The target is a Fur family transcriptional regulator from Actinomycetes.

Target sequence: MTRQRLAVLDAAHEHPHADADRIFDAVGAVVPGIGRHTVYDILHALSAHGLLRRIQPAGFHARYEVRVGDSHHHLVCRSCAVISDVDHTIGDSRCLSPVDDAGFDVDEADVVFWGLCRDCSTDDPRQQP

Starting minibinder sequence: EPEIVRKARDALIENYGVDEASEPFLKSVLKNIYRAYERQKFSEEELFEVAKKAGEIYQKLNQ

The predicted pose of the binder on its target:
């Protein structure tokens, strides 16, 4: 239903990098009685068609954002899983274009940088890379 | 091109502007809209809203 899908888009817009549970809670405030599986199905459909971006850092839940259509990457904290966006203004983003696209219509690159955020770096010096 | 793609293009250009720096973004969003339109799983209202939200975020990041 269009109303449910629009509510999911609004929730993801208001809560960038939210996981599906956070989005479900936000949607439930606007569409009472919506099922968890319905929200997950909508997130999957939107992501599969490039209408929403899904980011799943290894070992953590998937996160969602409505920021589509530009090349950007993500920093992920190993300890607390906080996500920060990375602009592609450094030359490394240009190096991610495939030299041979193998006939693919290439539409995005997705790089995850791992480390410790500022708070976790000061709290656990053993986790310093 | 389908009418929804033209409407999305016009809205992105009119509300957020397009220059040489933003043209790859415009092409990428419109390509996603077109592909989703072809699947016939999404209404034109849903597709238009995706384009609007993408444009709003892009504008905020590039002002």
């Amino acid at each position: 239903m269009t109303r449910q899908r629009l509510a999911v888009l609004d929730a993801a817009h208001e809560h960038p990098h939210a996981d599906a549970d956070r989005i479900f809670d936000a949607v439930g405030a606007v569409v009472p009685g919506i099922g968890r599986h319905t929200v997950y199905d909508i997130l999957h459909a939107l992501s599969a068609h490039g209408l929403l971006r899904r980011i799943q850092p290894a070992g953590f839940h998937a996160r969602y954002e409505v920021r589509v259509g530009d090349s950007h990457h993500h920093l992920v904290c190993r300890s607390c899983a906080v996500i920060s966006d990375v602009d592609h203004t450094i030359g490394d983003s240009r190096c991610l274009s495939p030299v041979d696209d193998a006939g693919f219509d290439v539409d995005e690159a997705d790089v995850v940088f791992w480390g410790l955020c500022r708070d976790c770096s000061t709290d656990d010096p053993r986790q310093q890379p | 091109e389908p009418e929804i793609v033209r409407k999305a293009r016009d809205a992105l250009i009119e509300n957020y502007g397009v220059d040489e720096a933003s043209e790859p973004f415009l092409k990428s969003v419109l390509k996603n809209i077109y592909r989703a339109y072809e699947r016939q799983k999404f209404s034109e209202e849903e597709l238009f809203e995706v384009a609007k939200k993408a444009g709003e975020i892009y504008q905020k990041l590039n002002q």

Every structure and effect on binding described here is a computed prediction, presumably a sensible estimate, and none has been measured.

Q: What happens with I33→L, in the binder's second helix?

A: Computed binding goes down, and the starting design remains the running best. I33 only grazes the target's L51, and with leucine the binder cannot be placed reliably on the target. Since the two side chains are equally large and similarly hydrophobic, isoleucine's shape may matter, perhaps for the binder's own packing.

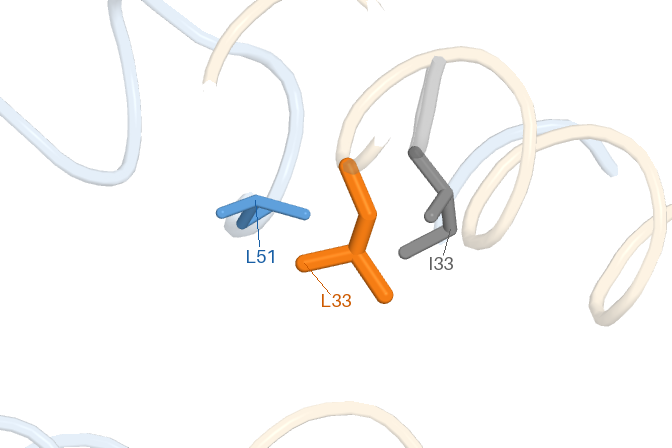
I33→L beside the target's L51, with the old side chain in gray, the new one in orange and the target residue in blue. These views use one predicted model apiece and draw its polar contacts as dashes; a bond that most other predictions lack is treated as absent in the text.

Q: How does E46→D, in the binder's third helix, fare?

A: It is predicted to be damaging and is dropped. E46 hydrogen-bonds to the target's T2, forms a salt bridge with its R5 and lies against its L6. The variant yields no trustworthy complex to compare. Aspartate keeps the charge but is one carbon shorter, so it may fall short of these partners.

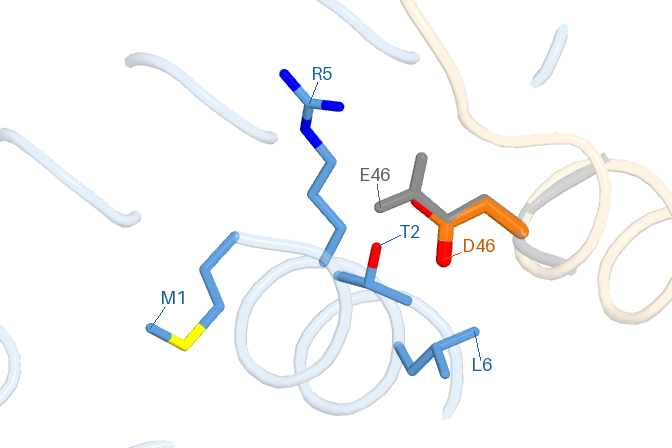
E46→D superimposed on the earlier design's pose, with target residues M1, T2, R5 and L6.

Q: What does I57→Y do, farther along the same helix?

A: The modelled interaction stays about the same, so isoleucine is retained. I57 rests against the target's H13, V66 and R67, whereas tyrosine keeps only R67. An aromatic ring apparently fits here, and the lost contacts seem to matter little.

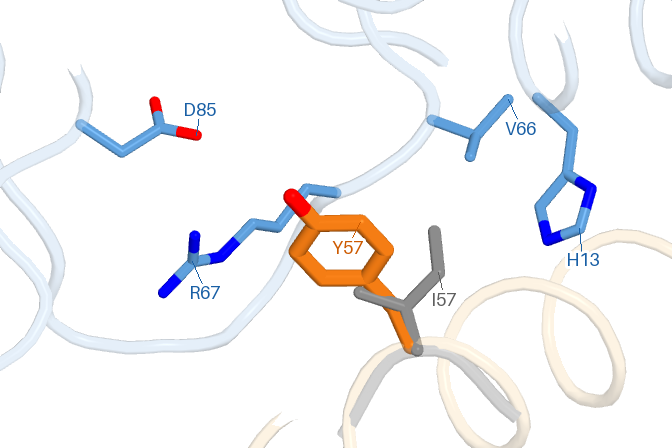
I57→Y among target residues H13, V66, R67 and D85.

Q: What about D10→A, in the binder's first helix?

A: The replacement is predicted to be tolerated, with no real gain, and is not kept. Neither side chain makes lasting contact with the target, which probably explains why removing the charge has so little effect.

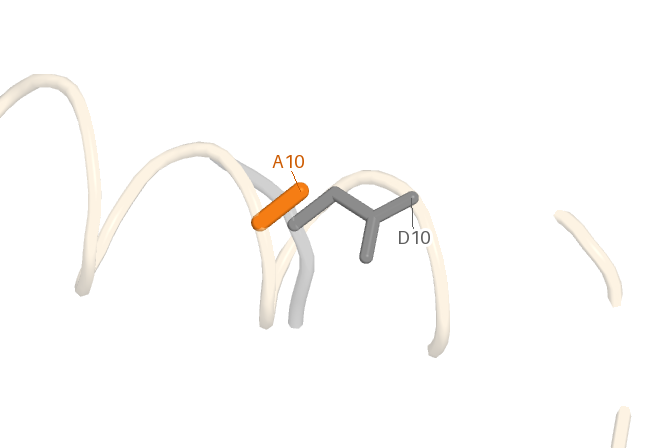
D10→A on the binder, with no target residue near enough to be drawn.

Q: What follows from L61→R, near the end of the binder's third helix?

A: Computed binding goes up sharply, and this variant becomes the running best. Leucine lies against the target's R67. Arginine preserves that contact and adds a salt bridge to the target's D87. Its long chain can pack much as leucine does while carrying a charge to the acid, which seems to outweigh having a positive charge close to R67.

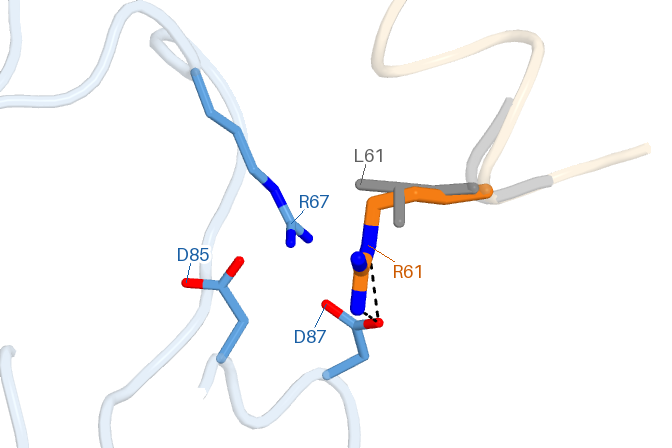
L61→R with target residues R67, D85 and D87.

Q: With R61 in place, what is the effect of R39→E in the binder's second helix?

A: It is expected to enhance affinity and is carried forward. Both side chains sit against the target's H49, and elsewhere the binder's E56 loses a hydrogen bond to the target's H13, so the contacts do not explain the gain. An acid may simply be a better neighbour for histidine, which can donate a hydrogen bond and sometimes carries a positive charge.

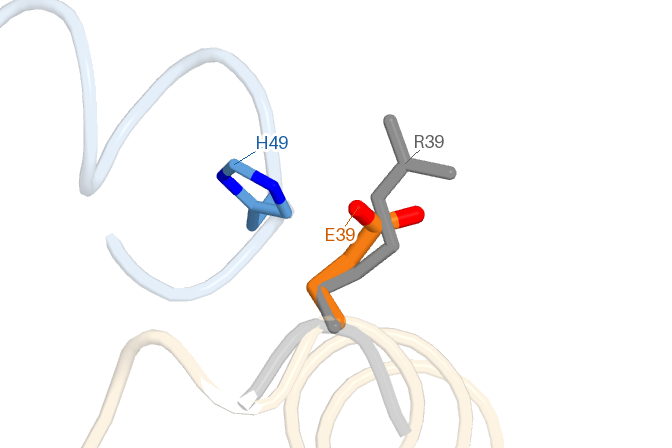
R39→E next to the target's H49.

Q: How does the binder, now carrying E39 and R61, respond to I57→V?

A: The modelled interaction gets stronger, and V57 joins the running best. Valine keeps the contact with the target's R67 and gives up those with H13 and V66. Elsewhere, the binder's V29 meets the target's V68, and its E39 gains a hydrogen bond to the target's H49, while its E46 and K53 leave the target's L6 and L9, respectively. Tyrosine sheds the same local contacts without benefit, so the gain may come from this wider resettling.

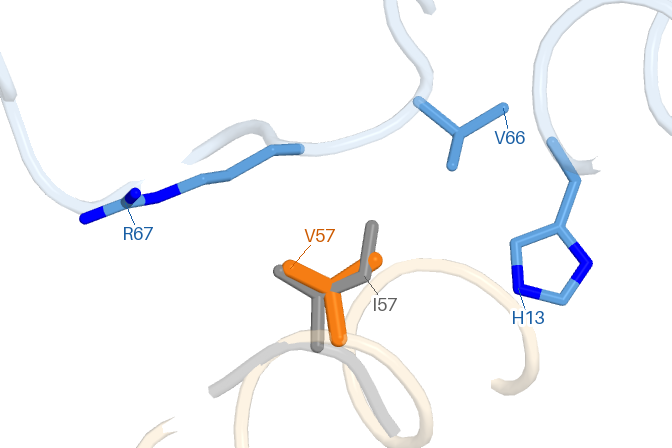
I57→V with target residues H13, V66 and R67.

Q: What comes of E45→V, early in the binder's third helix?

A: Computed binding hardly moves, and E45 stays. Glutamate leans on the target's L6, while valine only brushes that residue and the target's T2. Losing both the charge and the closer contact at so little cost suggests a peripheral position.

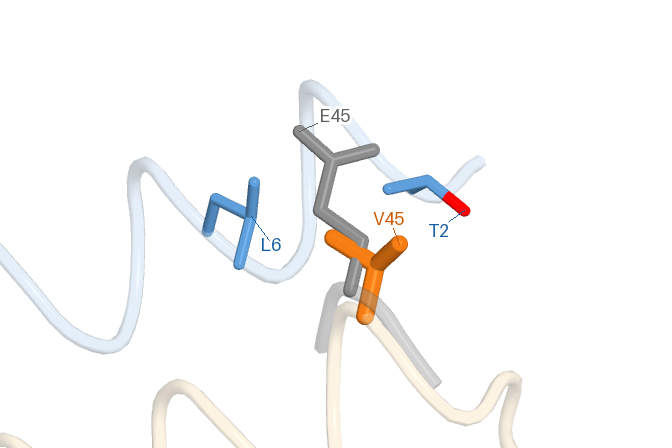
E45→V near target residues T2 and L6.

Q: And E46→G, at the next binder position?

A: This is expected to reduce affinity greatly, so it is set aside. Glutamate's hydrogen bond to the target's T2 and salt bridge to its R5 both vanish, leaving glycine in faint contact with the target's L6. The binder's E45 and E49 also come away from the target's L6 and L9, respectively. Together with the aspartate result, this points to E46 as an anchor that needs its full reach.

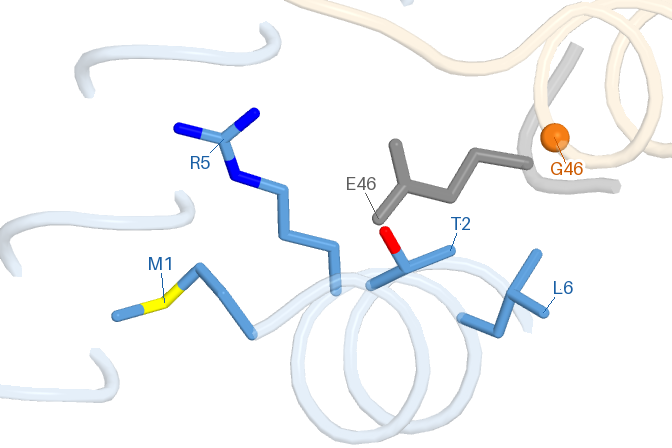
E46→G with target residues M1, T2, R5 and L6.

Q: What does I33→E do in the binder's second helix?

A: The modelled interaction gets much weaker, and isoleucine is kept. I33 has just a glancing contact with the target's L51, yet the glutamate variant has no dependable bound arrangement. A charge would be costly if this side chain is tucked between the binder's helices. Such a structural role is an inference, though it also fits the leucine result.

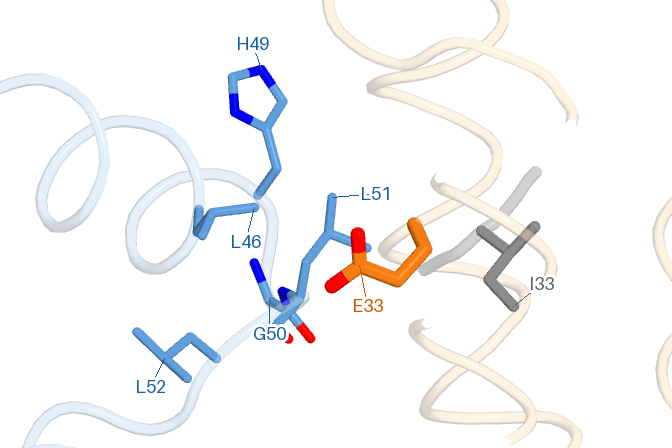
I33→E overlaid on the earlier design's pose, with target residues L46, H49, G50, L51 and L52.

Q: How does the binder's V57→M compare with the running best?

A: Expected affinity is about level, and valine stays. Methionine keeps the contact with the target's R67 and also reaches its V66, but the binder's R61 loses its salt bridge to the target's D87. These changes may offset each other. Since the longer methionine matches valine, small size alone cannot account for valine's advantage over isoleucine.

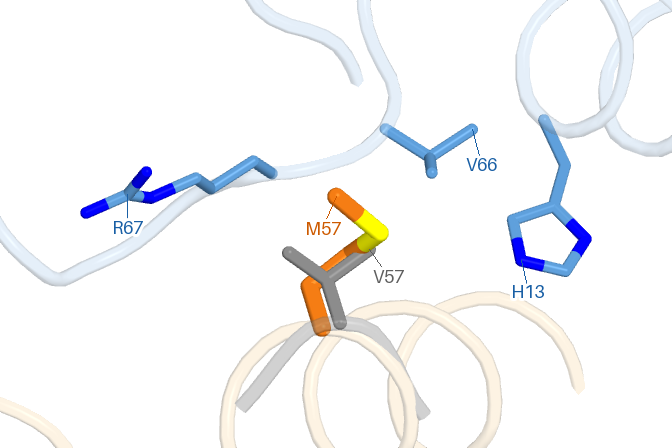
V57→M beside target residues H13, V66 and R67.

Q: What is the result of N32→H, in the binder's second helix?

A: Computed binding goes down steeply, and the variant is discarded. N32 hydrogen-bonds to the backbone of the target's G50. Histidine still touches G50 and reaches the target's R67, but lacks that bond. Nearby, the binder's F25 shifts from the target's G69 and D70 to its V68, which the binder's V29 no longer touches. New polar contacts from the binder's S28 and K31 to the target's D70 do not compensate, suggesting that the small amide sets how this helix meets the target's loops.

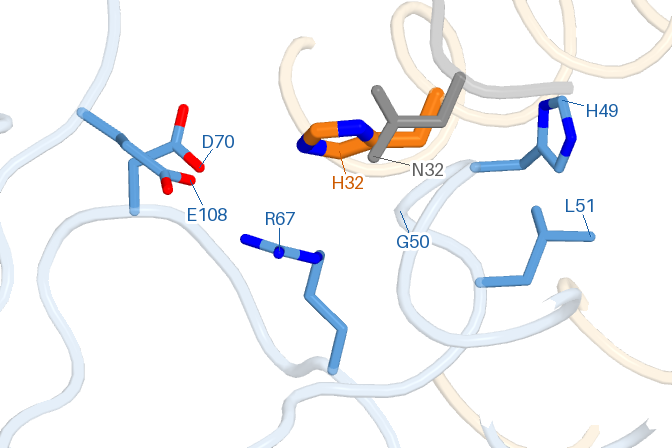
N32→H with target residues H49, G50, L51, R67, D70 and E108.

Q: What happens with E49→A, in the binder's third helix?

A: Alanine is predicted to be tolerated, leaving the running best as it is. E49 lies along the target's L6 and L9, with its charge close to the target's similarly negative D10. Alanine removes that pairing but scarcely reaches the leucines, and the binder's K53 gains a hydrogen bond to the target's H13. Lost packing and more favorable polar contacts may roughly cancel.

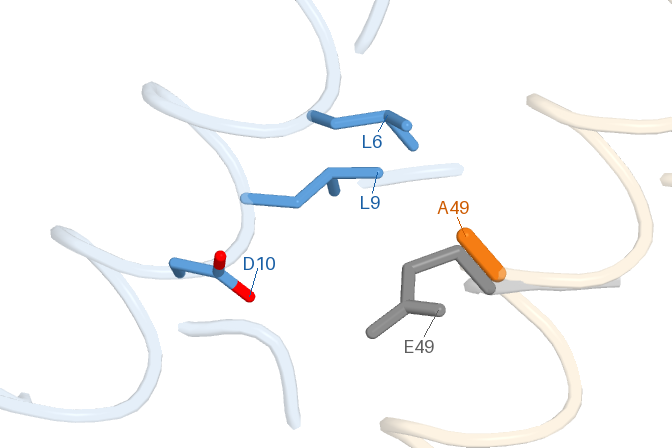
E49→A facing target residues L6, L9 and D10.

Q: How does K53→S fare, one turn along that helix?

A: The modelled interaction gets weaker, so lysine is retained. K53 forms a salt bridge with the target's D10 and stretches across its H13 and V66. Serine reaches only V66, although the binder's E46 regains contact with the target's L6. The site appears to favor a long side chain with a positive tip.

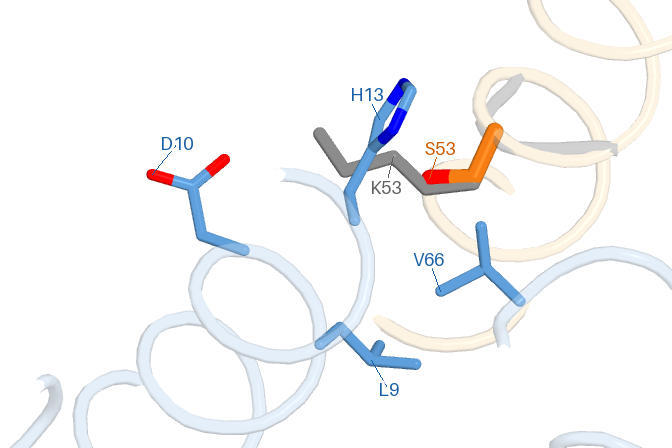
K53→S with target residues L9, D10, H13 and V66.

Q: What about E49→L on the binder?

A: Leucine is expected to reduce affinity and is not adopted. Like glutamate, it contacts the target's L6 and L9, and it removes the negative charge near the target's D10. The binder's E46 also picks up the target's L6, and its K53 hydrogen-bonds to the target's H13. These contacts look favorable and leave the decline unexplained.

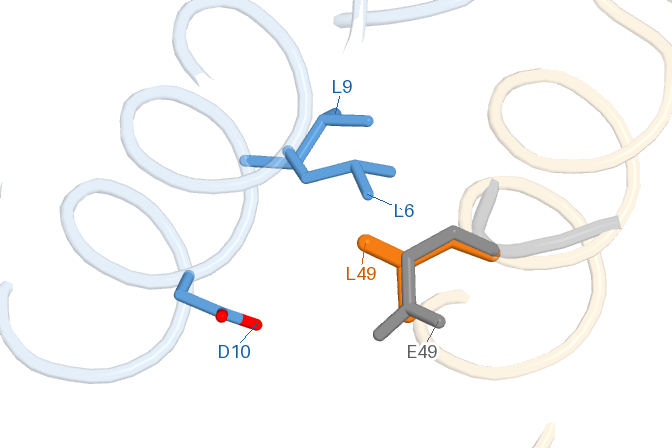
E49→L alongside target residues L6, L9 and D10.

Q: What is the effect of E56→Q, also in the binder's third helix?

A: Computed binding is essentially unchanged, and E56 remains. Glutamate and glutamine have nearly the same shape, and both rest on the target's H13, so this contact does not seem to depend on charge.

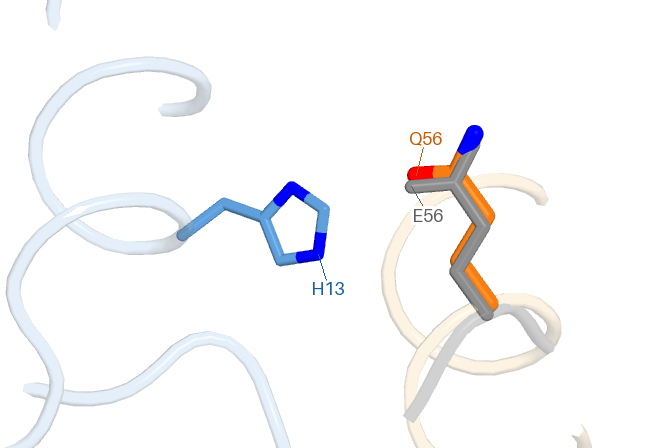
E56→Q next to the target's H13.

Q: What follows from A36→I, in the binder's second helix?

A: It is predicted to be severely damaging, and alanine stays. A36 sits against the target's L51, while isoleucine touches both L51 and the target's H49. The binder's N32 loses all contact with the target's G50, including the backbone hydrogen bond. The binder's S28 and V29 make new contacts with the target's G69 as its F25 leaves that residue, and its K41 meets the target's H49. The extra bulk probably pushes the helix out of position.

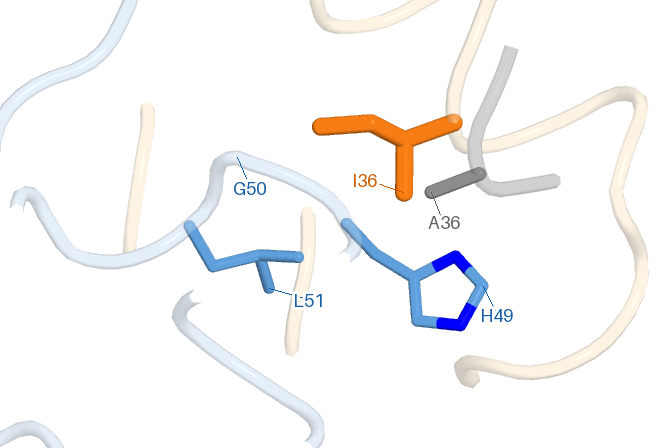
A36→I with target residues H49, G50 and L51.

Q: What does K41→A do, in the loop between the binder's second and third helices?

A: The modelled interaction holds steady, and the replacement is not carried forward. The hydrogen bond to the target's R5 comes from the binder's backbone, so alanine keeps it. Alanine also touches the target's H49, while the binder's A36 loses contact with the target's L51. The lysine side chain seems dispensable.

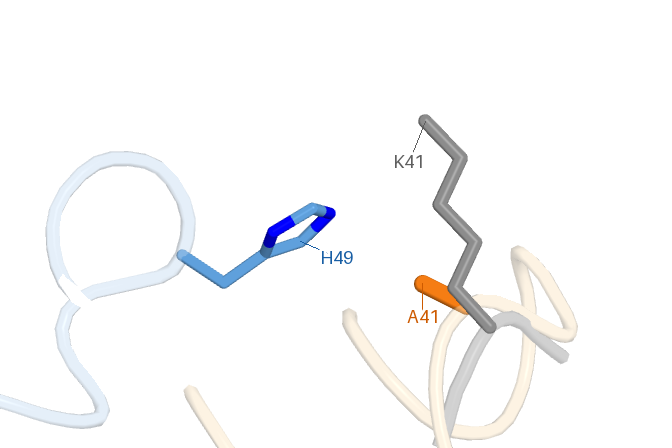
K41→A near the target's H49.

Q: How does V50→I fare, in the binder's third helix?

A: Computed binding goes down by a wide margin, so valine is kept. Both side chains nestle against the target's L9 and L51, but with isoleucine the binder's V29, E45 and L47 lose their respective contacts with the target's V68, L6 and L51. One added carbon may overfill a snug site and wedge the surrounding surfaces apart.

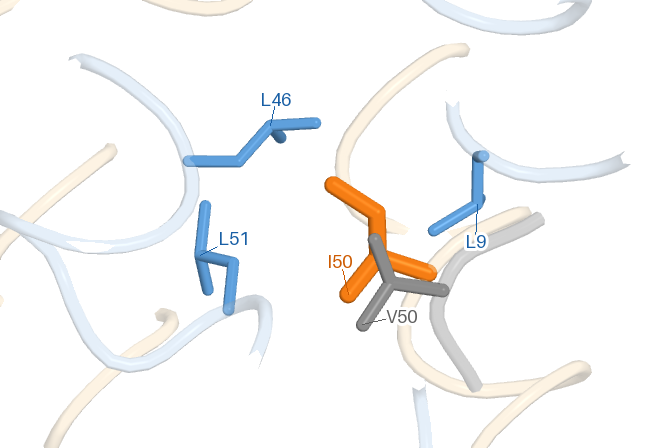
V50→I among target residues L9, L46 and L51.

Q: Which design ranks highest overall?

A: The variant carrying R39→E/I57→V/L61→R, which is predicted to bind far more strongly than the starting design and has a confidently modelled interface.

Its sequence is: EPEIVRKARDALIENYGVDEASEPFLKSVLKNIYRAYEEQKFSEEELFEVAKKAGEVYQKRNQ

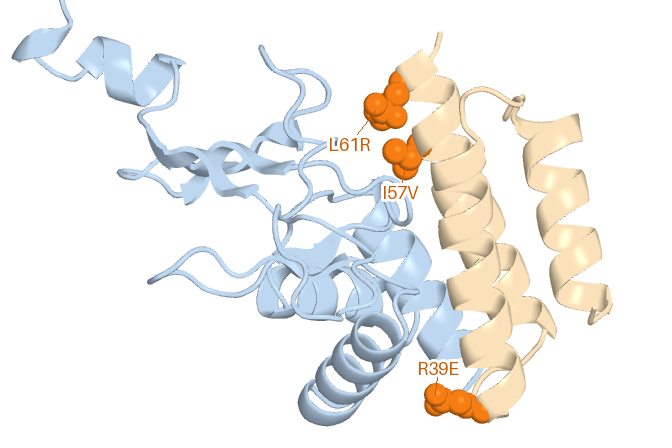
The whole final complex, with the target in pale blue, the binder in pale orange and the side chains of R39→E/I57→V/L61→R as orange spheres.

Q: What does this target want from a binder?

A: The predictions favor a close hydrophobic fit around the target's L51 and L9, with a small alanine at binder position 36 and valine at 50. The binder's F42 and L47 share this patch, although neither is varied here. Around it, they favor polar side chains of suitable reach: asparagine at 32 for the target's G50 backbone, glutamate at 46 for its T2 and R5, lysine at 53 for its D10, arginine at 61 for its D87, and glutamate over arginine at 39 beside its H49. Isoleucine is preferred at binder position 33, possibly to support the fold, and valine or methionine serves at 57. Binder positions 10, 41, 45 and 56 each accept the one replacement tried.

On the binder, the predictions argue against extra bulk at 36 or 50, histidine at 32, shorter side chains at 46 or 53, and leucine or glutamate at 33. They also disfavor leucine at 49, where glutamate and alanine do about equally well.